Designing a minibinder against a Marivirga GHKL domain-containing protein

The target is a GHKL domain-containing protein from Marivirga.

Target sequence: MLNTVDQYNKLKESDKLLFGYKGFIDETLISNLMTIVENKLGMVEYNSRLKKKIFNILVEVVQNVYHSSEENTRVSQVLRNVYILLVKRNDGYEVLSGNYIRNEQIDKLKDTIEEVNKMDENSLRESYRDRLDKGAISDNGRAGLGIMDMVRKSGNRLDYDFINFDKEFSLFSLKVNINNNQ

Starting binder sequence: MSEDEAVVILNHIPVEDLQKKSKELNIPIEVIESKYSDEDDPMPWVKVKREDAREVVKELKKLQKEVYEAMKR

Folding the sequences together gives this model.
Amino acid sequence: MLNTVDQYNKLKESDKLLFGYKGFIDETLISNLMTIVENKLGMVEYNSRLKKKIFNILVEVVQNVYHSSEENTRVSQVLRNVYILLVKRNDGYEVLSGNYIRNEQIDKLKDTIEEVNKMDENSLRESYRDRLDKGAISDNGRAGLGIMDMVRKSGNRLDYDFINFDKEFSLFSLKVNINNNQ
Amino acid sequence: MSEDEAVVILNHIPVEDLQKKSKELNIPIEVIESKYSDEDDPMPWVKVKREDAREVVKELKKLQKEVYEAMKR
Repeated sequence: MLNTVDQYNKLKESDKLLFGYKGFIDETLISNLMTIVENKLGMVEYNSRLKKKIFNILVEVVQNVYHSSEENTRVSQVLRNVYILLVKRNDGYEVLSGNYIRNEQIDKLKDTIEEVNKMDENSLRESYRDRLDKGAISDNGRAGLGIMDMVRKSGNRLDYDFINFDKEFSLFSLKVNINNNQ
Repeated sequence: MSEDEAVVILNHIPVEDLQKKSKELNIPIEVIESKYSDEDDPMPWVKVKREDAREVVKELKKLQKEVYEAMKR
């Protein structure tokens, strides 16, 4: 499990943590947590288009960690834990998340993120449509669509890391950078 | 093995209100001060047992709404 204190220590002094959660999630918790975040955003971000962008990216991030946590429910309660942070910077926002994945899945996920991170806008649009047309029904196809959506909505490459937990699992750490509307 | 805990970070929720809610629910709520908290923007960590997370988060949502509506006046 990613230690929330370690995430705190990586934030710069000028950054402002707007929201954080660590623990298991389910549909009820997600609903209430998203309302809490939306209300906080309403108090700090007055640009409605930017606020909607941030919220929509948060929804994608939460869906990805939820899907991953459901896959881990069959193994261990510790591995069900996720984290979600929303950070305000001087020049924008960061959405940070973490969830456990199997070590055997790291290379495939890394390859997917690197492939998406290299795409320009047109390539990303074409790849997204192509993956939809080919019936991305599997969990792997669904995860790829989420990654594409995060890059597409944020306009930024995804930052990520893997922190080993044990011989079978690692914590997958993800950061989505969101620029102000300028 | 220890039970998992849930942690929620809420802005603009006074510690006194969190402690009052803990008593009302008869649910232990641990409040831990964040290093990013300041007098204009308190950032308490709210820590609870996993089994209590759903109820506590729901009540924190209600508290947040009340606090924010009061601030708009």

All structures and outcomes here come from computation, and none has been measured in the laboratory.

With the starting binder as the first reference, what happens on mutating its isoleucine 9 to leucine, tryptophan 45 to tyrosine, arginine 50 to aspartate and lysine 58 to arginine? The modelled interaction gets much weaker, and no reliable complex emerges. In the reference, Ile9 sits on the first strand, pairing backbones with target Gly20 and touching target Tyr8 and Leu17. Trp45, on the third strand, meets target Thr4 and Tyr8. On the second helix, Arg50 rests against target Phe24 and Lys58 grazes target Asn32. Smaller side chains at 45 and 50 may cover the target's aromatic rings less well, but no single mutation can be blamed.

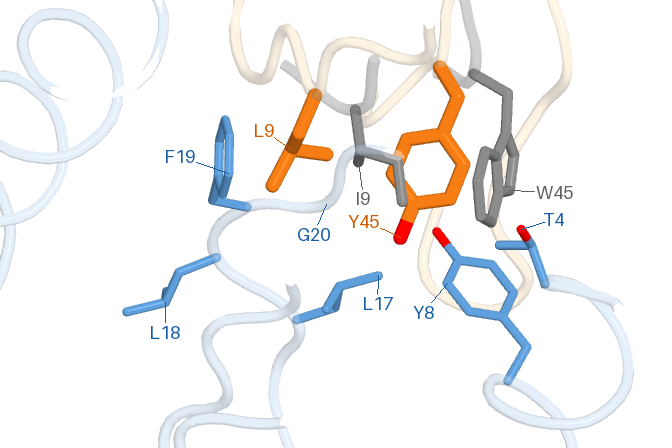
Binder isoleucine 9 to leucine and tryptophan 45 to tyrosine, overlaid on the reference pose near target Thr4, Tyr8, Leu17 and Gly20, with old side chains gray, new ones orange and target residues blue. Only one of the repeated predictions is pictured each time, with dashes for its possible hydrogen bonds; a bond that most other predictions lack is treated as absent in the text.

How does the binder's second helix respond to alanine 53 to isoleucine and glutamine 64 to leucine? The pair is predicted to be very damaging, leaving the binder's placement uncertain. Ala53 lies against target Phe24, where a branched side chain may not fit. Gln64 hydrogen-bonds to target Asn39 and the backbone of target Ile36, which leucine's hydrocarbon side chain cannot do. Either could explain the loss.

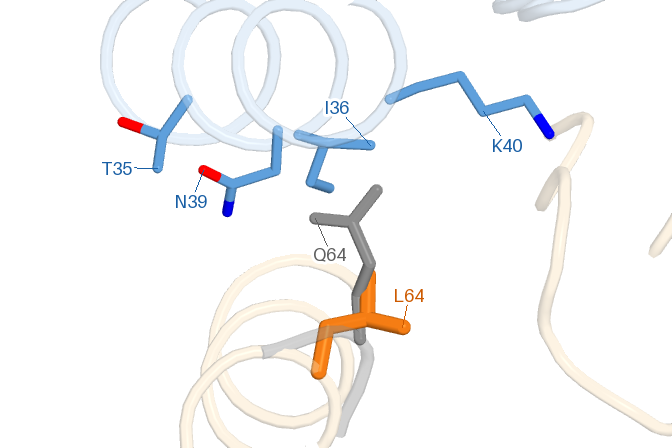
Binder glutamine 64 to leucine, overlaid on the reference pose beside target Ile36 and Asn39.

What follows from changing binder histidine 12 to phenylalanine, lysine 35 to arginine, arginine 50 to asparagine and alanine 53 to lysine? Binding is predicted to weaken sharply, with no trustworthy pose to inspect. In the reference's loops, His12 hydrogen-bonds to target Lys40 and Lys35 to target Asn9. Phenylalanine cannot keep the former bond, and the helix mutations alter both Arg50 and Ala53 beside target Phe24. Their separate effects are unknown.

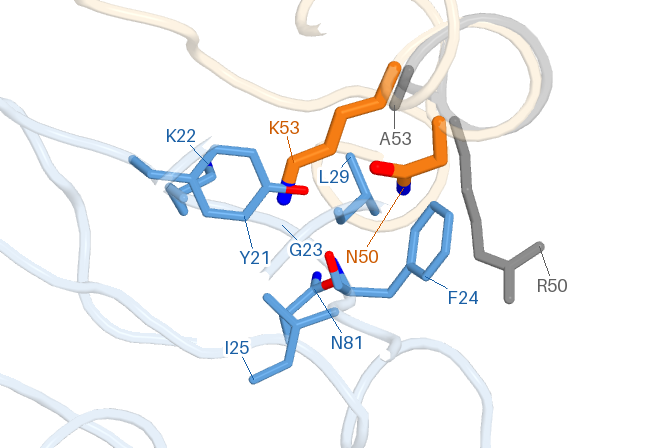
Binder alanine 53 to lysine and arginine 50 to asparagine, overlaid on the reference pose around target Phe24 and Leu29.

The next trial changes binder isoleucine 9 to methionine and methionine 71 to aspartate; how does it fare? The combination is computed to be highly unfavorable and yields no dependable complex. Flexible methionine may hold the strand against target Leu17 and Gly20 less firmly than isoleucine. Met71 only brushes target Met43, but aspartate forms helices poorly, and its negative charge is ill suited to a helix's C-terminal end.

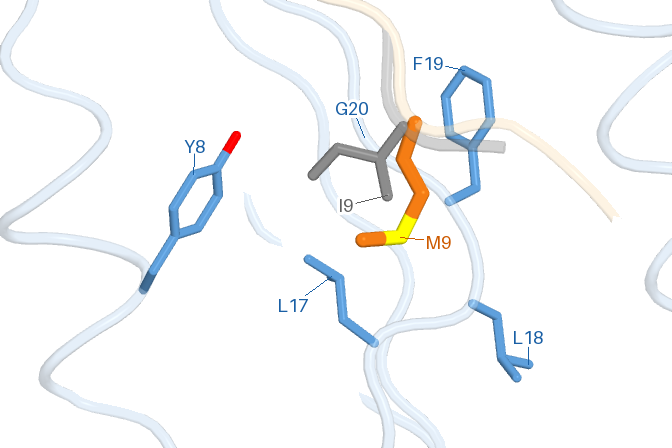
Binder isoleucine 9 to methionine, near target Tyr8, Leu17 and Gly20.

What about binder methionine 71 to arginine alone? The modelled interaction gets stronger, and this variant becomes the reference. Arg71 makes no lasting contact with the target, so direct contacts do not explain the gain. Elsewhere, binder Trp45 reaches target Leu17 and binder Arg50 reaches target Gln77, while binder Tyr36 loses its hydrogen bond to the backbone of target Tyr8. A positive charge may suit this end of the helix.

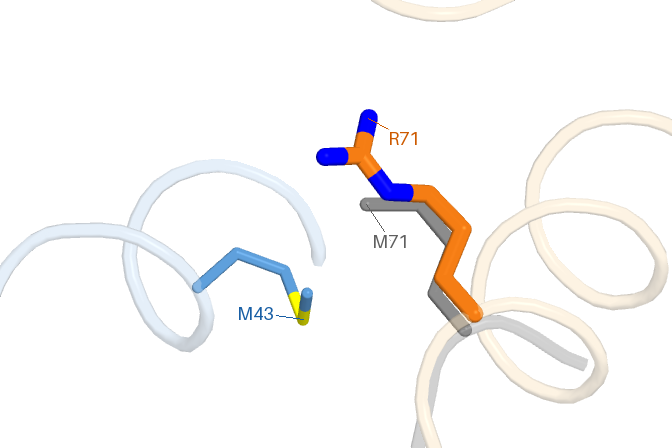
Binder methionine 71 to arginine, with target Met43.

What is the effect of binder isoleucine 9 to leucine together with tyrosine 36 to phenylalanine? It is predicted to weaken binding. Ile9 only skims target Phe19 and Gly20 in this reference, whereas Leu9 settles against target Phe19 and Tyr21. In the loop, Phe36 keeps target Tyr8 and Leu11 as neighbors and adds Leu17, but lacks Tyr36's hydrogen bond to the target's Leu11 backbone. That bond may be worth more than the added nonpolar contact.

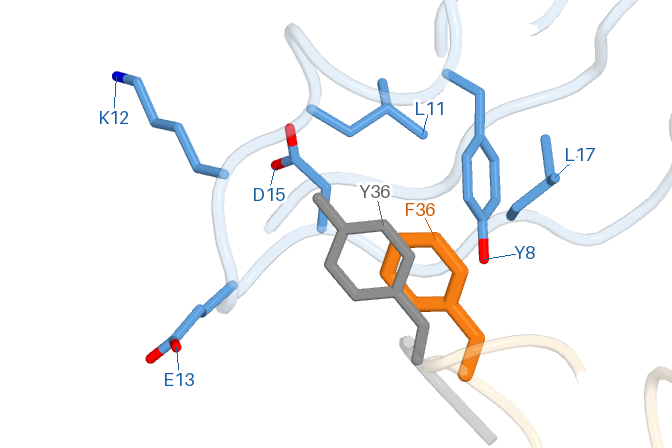
Binder tyrosine 36 to phenylalanine, among target Tyr8, Leu11 and Leu17.

Suppose the binder takes serine 2 to valine, glutamate 3 to glycine, alanine 53 to glutamine and tyrosine 68 to asparagine: what then? The modelled interaction becomes far weaker, and the binder cannot be placed with confidence. Ser2 and Glu3 have no regular partners, so suspicion falls on the helix. Glutamine may crowd target Phe24, and asparagine is probably too small to replace the Tyr68 ring across target Asn39, Lys40 and Met43.

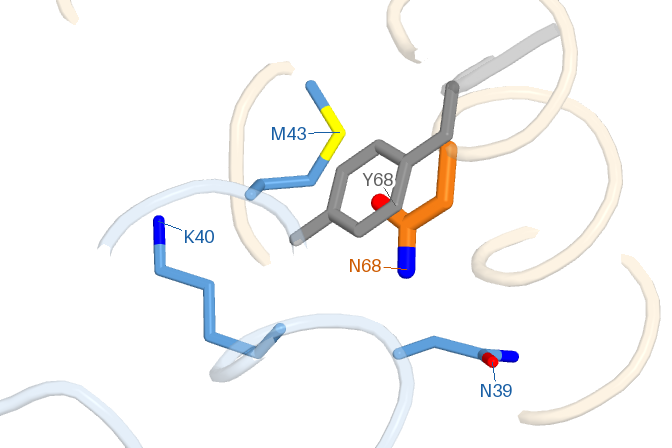
Binder tyrosine 68 to asparagine, overlaid on the reference pose beside target Asn39, Lys40 and Met43.

What does binder isoleucine 9 to leucine do by itself? It is predicted to be tolerated, with little change, and the reference stays. Leu9 touches target Phe19, Tyr21 and Leu33, and binder Asp4 meets target Val78, yet these contacts bring no clear benefit. This suggests that Phe36, alone or in combination with Leu9, caused the loss when the two were paired.

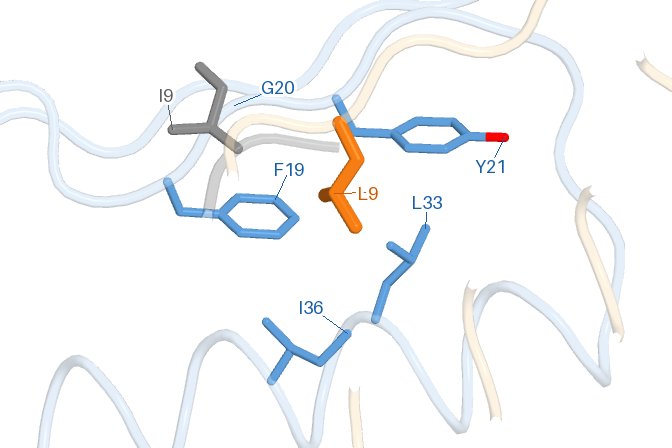
Binder isoleucine 9 to leucine, with the old binder overlaid on the new pose near target Phe19, Tyr21 and Leu33.

How do binder glutamate 3 to phenylalanine, valine 7 to glutamine and tyrosine 68 to asparagine work together? They are predicted to be severely damaging, and no credible pose results. Val7 has only light contact with target Tyr21 and Lys22, but valine favors strands more than glutamine does and may keep this edge in shape. Asn68 has now appeared in two steep losses, which implicates removal of the ring without proving it.

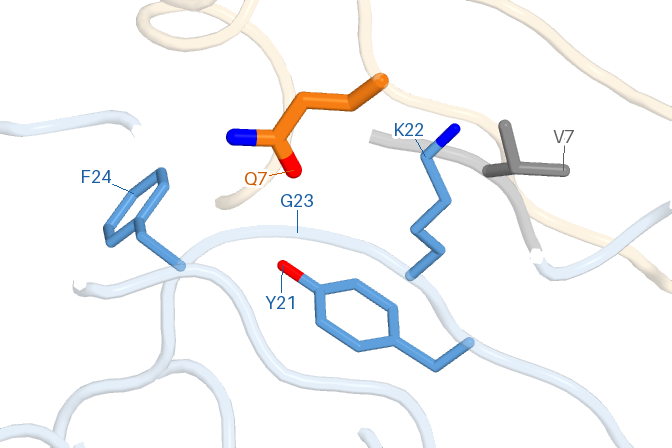
Binder valine 7 to glutamine, overlaid on the reference pose near target Tyr21 and Lys22.

What comes of binder asparagine 11 to histidine and lysine 61 to alanine? The pair is computed to be favorable and joins the reference. Asn11 had no consistent partner, while His11, on the same first strand, hydrogen-bonds to the backbone of target Leu17 and touches target Leu18 and Lys40. Ala61 gives up lysine's hydrogen bond to target Asn32 but stays against target Thr35 and Ile36. Binder Leu10 also reaches target Ile36, although binder Asp41 loses its salt bridge to target Lys16. A new strand anchor, a closer helix fit or both could be responsible.

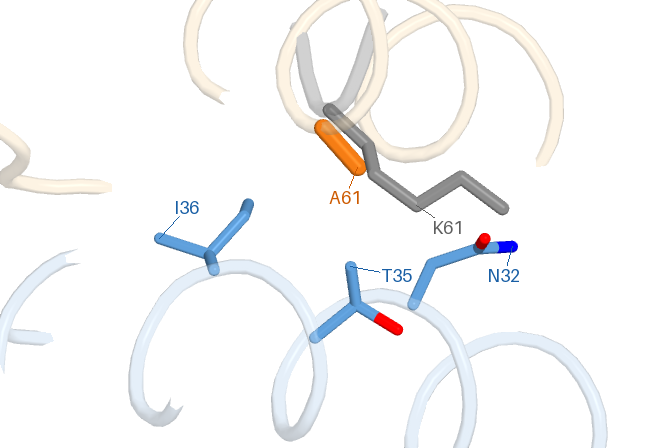
Binder lysine 61 to alanine, facing target Asn32, Thr35 and Ile36.

What happens when binder aspartate 41, in a loop, goes to phenylalanine? This mutation is predicted to weaken binding greatly. Asp41 forms a salt bridge with target Lys40, whereas Phe41 finds no stable partner. The bridge from binder Asp38 to target Lys16 disappears too. The loop evidently benefits from negative charge opposite these lysines, which a neutral ring cannot supply.

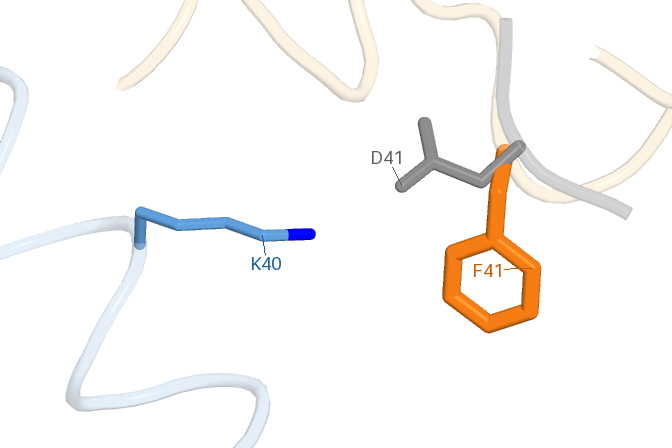
Binder aspartate 41 to phenylalanine, with target Lys40.

On the binder's first strand, what do alanine 6 to serine and isoleucine 9 to leucine achieve? The modelled interaction stays about the same, and neither is adopted. Ser6 lies against target Tyr21 as alanine did. Leu9 preserves the backbone pairing with target Gly20 and adds target Phe19. Binder His11 trades target Leu17 and Leu18 for Ile36 and Asn39, so gains and losses may cancel.

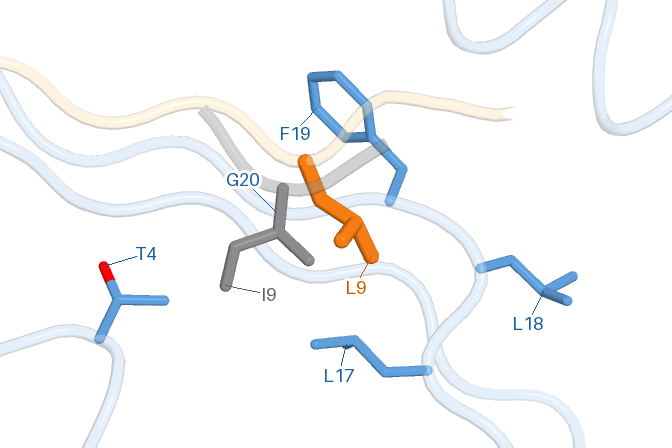
Binder isoleucine 9 to leucine, beside target Leu17, Phe19 and Gly20.

What results from binder alanine 6 to serine, methionine 43 to glutamine, proline 44 to tyrosine and valine 57 to isoleucine? The set is predicted to strengthen binding, and all four carry forward. On the third strand, Gln43 replaces methionine's nonpolar contact with target Leu17 by a hydrogen bond to its backbone, while Tyr44, like proline, stays clear of the target. The larger helix residue Ile57 keeps target Leu29 and Leu33 and exchanges Asn32 for Tyr21, which Ser6 still touches. Binder His11 now bonds to the target's Leu18 backbone. Gln43 and Ile57 are plausible contributors, though neither is tested alone.

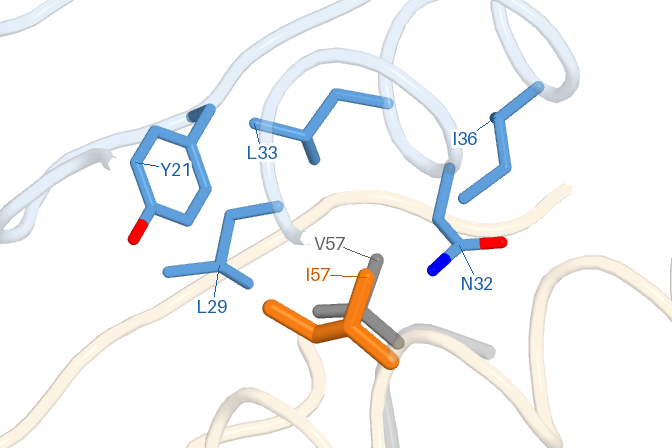
Binder valine 57 to isoleucine, among target Tyr21, Leu29 and Leu33.

Where do binder glutamate 3 to arginine, isoleucine 32 to valine, alanine 61 to leucine and arginine 71 to methionine lead? The modelled interaction gets drastically weaker, with no convincing pose. In the reference, Glu3 touches target Val78, Ile32 touches target Met1, and Ala61 sits against target Asn32 and Ile36. Leucine may fit that last site poorly, although lysine was accommodated earlier. The set also undoes the helpful Arg71, so the cause is unresolved.

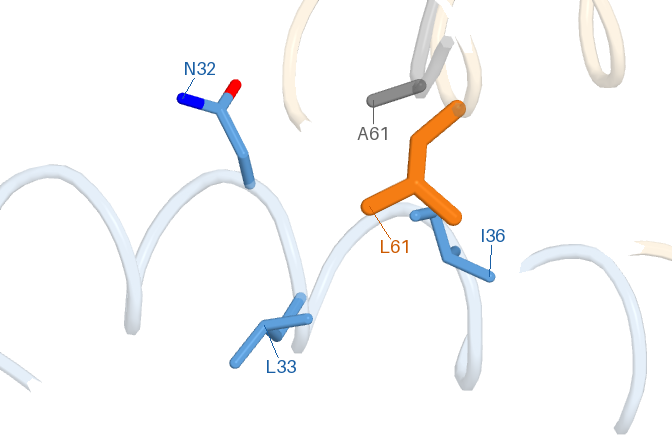
Binder alanine 61 to leucine, overlaid on the reference pose near target Asn32 and Ile36.

What if binder isoleucine 9 to leucine, lysine 35 to arginine and tyrosine 36 to phenylalanine are combined? Together they are predicted to be advantageous, and they enter the reference. Leu9 keeps isoleucine's contacts. Lys35 had no persistent partner, but Arg35 hydrogen-bonds to the backbone of target Tyr8 and Leu11. Phe36 adds target Tyr8 and Asp15 to tyrosine's Leu11 and Leu17, and binder Ser6 gains a hydrogen bond to target Tyr21. Phe36 may fare better this time because arginine provides the loop's backbone bonding and, in this reference, Tyr36 had no such bond to lose.

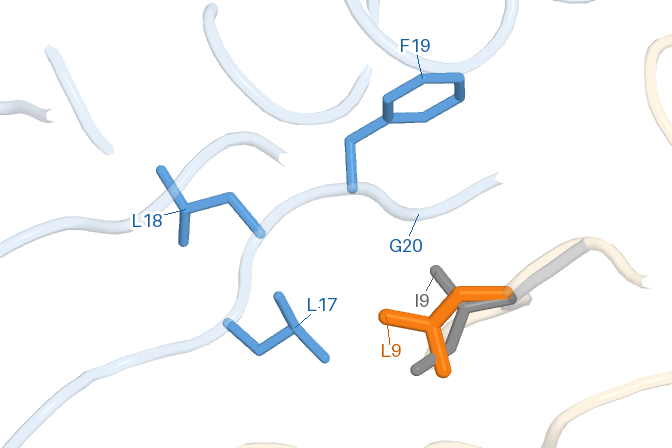
Binder isoleucine 9 to leucine, along target Leu17, Phe19 and Gly20.

How does the binder handle histidine 12 to tryptophan, arginine 35 to leucine, phenylalanine 36 to isoleucine and arginine 50 to valine? The result is computed to be strongly unfavorable. Trp12 spreads over target Asn39, Lys40 and Met43, where histidine hardly reached. However, Leu35 loses arginine's backbone bonds, Ile36 retains only target Tyr8, and Val50 keeps target Phe24 but loses Gln77. Binder Gln43 also loses its bond to target Leu17. The loosened loop probably outweighs tryptophan's added contact.

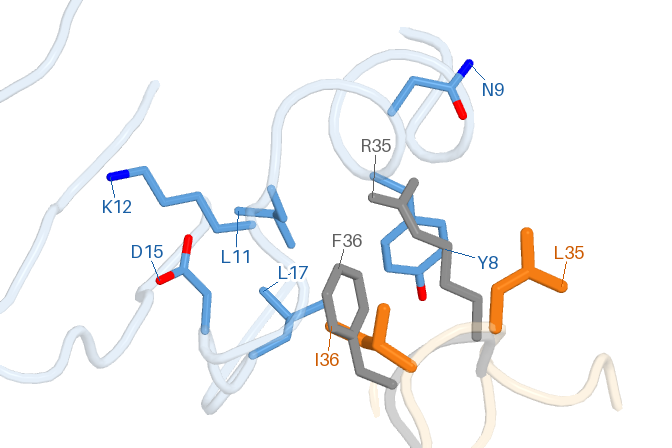
Binder phenylalanine 36 to isoleucine and arginine 35 to leucine, near target Tyr8, Leu11, Asp15 and Leu17.

What do binder serine 6 to alanine, histidine 12 to tyrosine and isoleucine 32 to glutamate bring? Predicted binding is essentially unchanged, so the reference stands. Ala6 still touches target Tyr21 but cannot hydrogen-bond to it. Tyr12 bonds to target Lys40, and Glu32, on the second strand, to the backbone of target Met1. These bonds may be too exposed to add much, or may simply offset the losses.

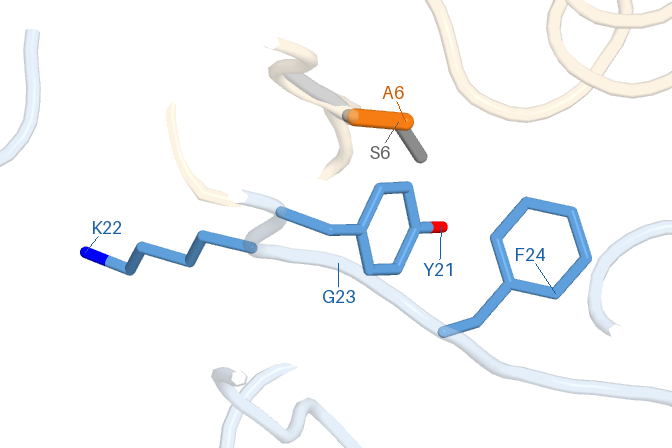
Binder serine 6 to alanine, next to target Tyr21.

The best design is the reference formed when Leu9, Arg35 and Phe36 joined Ser6, His11, Gln43, Tyr44, Ile57, Ala61 and Arg71. Its modelled interaction is far stronger than the starting binder's, and its interface is confidently predicted.

Final binder sequence: MSEDESVVLLHHIPVEDLQKKSKELNIPIEVIESRFSDEDDPQYWVKVKREDAREVIKELAKLQKEVYEARKR

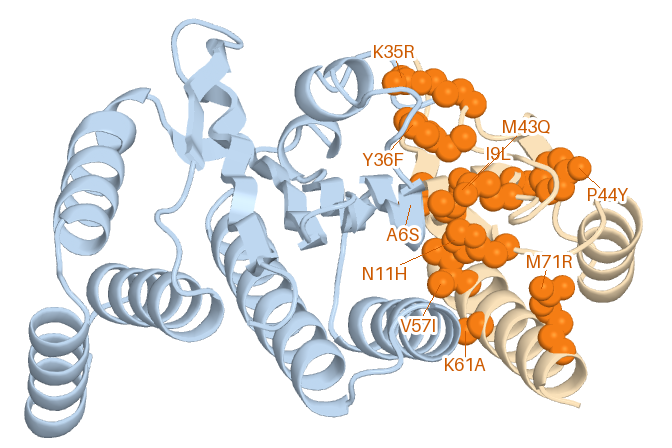
The whole final complex, with the target pale blue, the binder pale orange and side chains that differ from the start as orange spheres.

The predictions favor a binder strand that pairs with the backbone of target Gly20 and Lys22, with a small residue at 6, valine at 7, leucine or isoleucine at 9 and histidine at 11. Around target Tyr8, Leu11 and Leu17, they favor aromatic rings at binder 36 and 45, supported by backbone hydrogen bonds from binder Arg35 and Gln43. Binder Asp41, opposite target Lys40, has the clearest individual support for a direct contact.

Along the binder's helix, the favored pattern is Arg50, Ala53 and Arg54 around target Phe24, with Arg54 bridging to target Asp26. It continues with Ile57 against target Tyr21 and Leu29, Ala61 against target Ile36, Tyr68 across target Asn39, Lys40 and Met43, and Arg71 near the end. The predictions argue against replacing the charge at binder 41 with a hydrophobic ring. More tentatively, since these mutations came in groups, they argue against enlarging 53, shortening 50, placing leucine at 61 or 64, removing the rings at 36 and 68, or leaving the loop at 35 and 36 without a hydrogen-bond donor.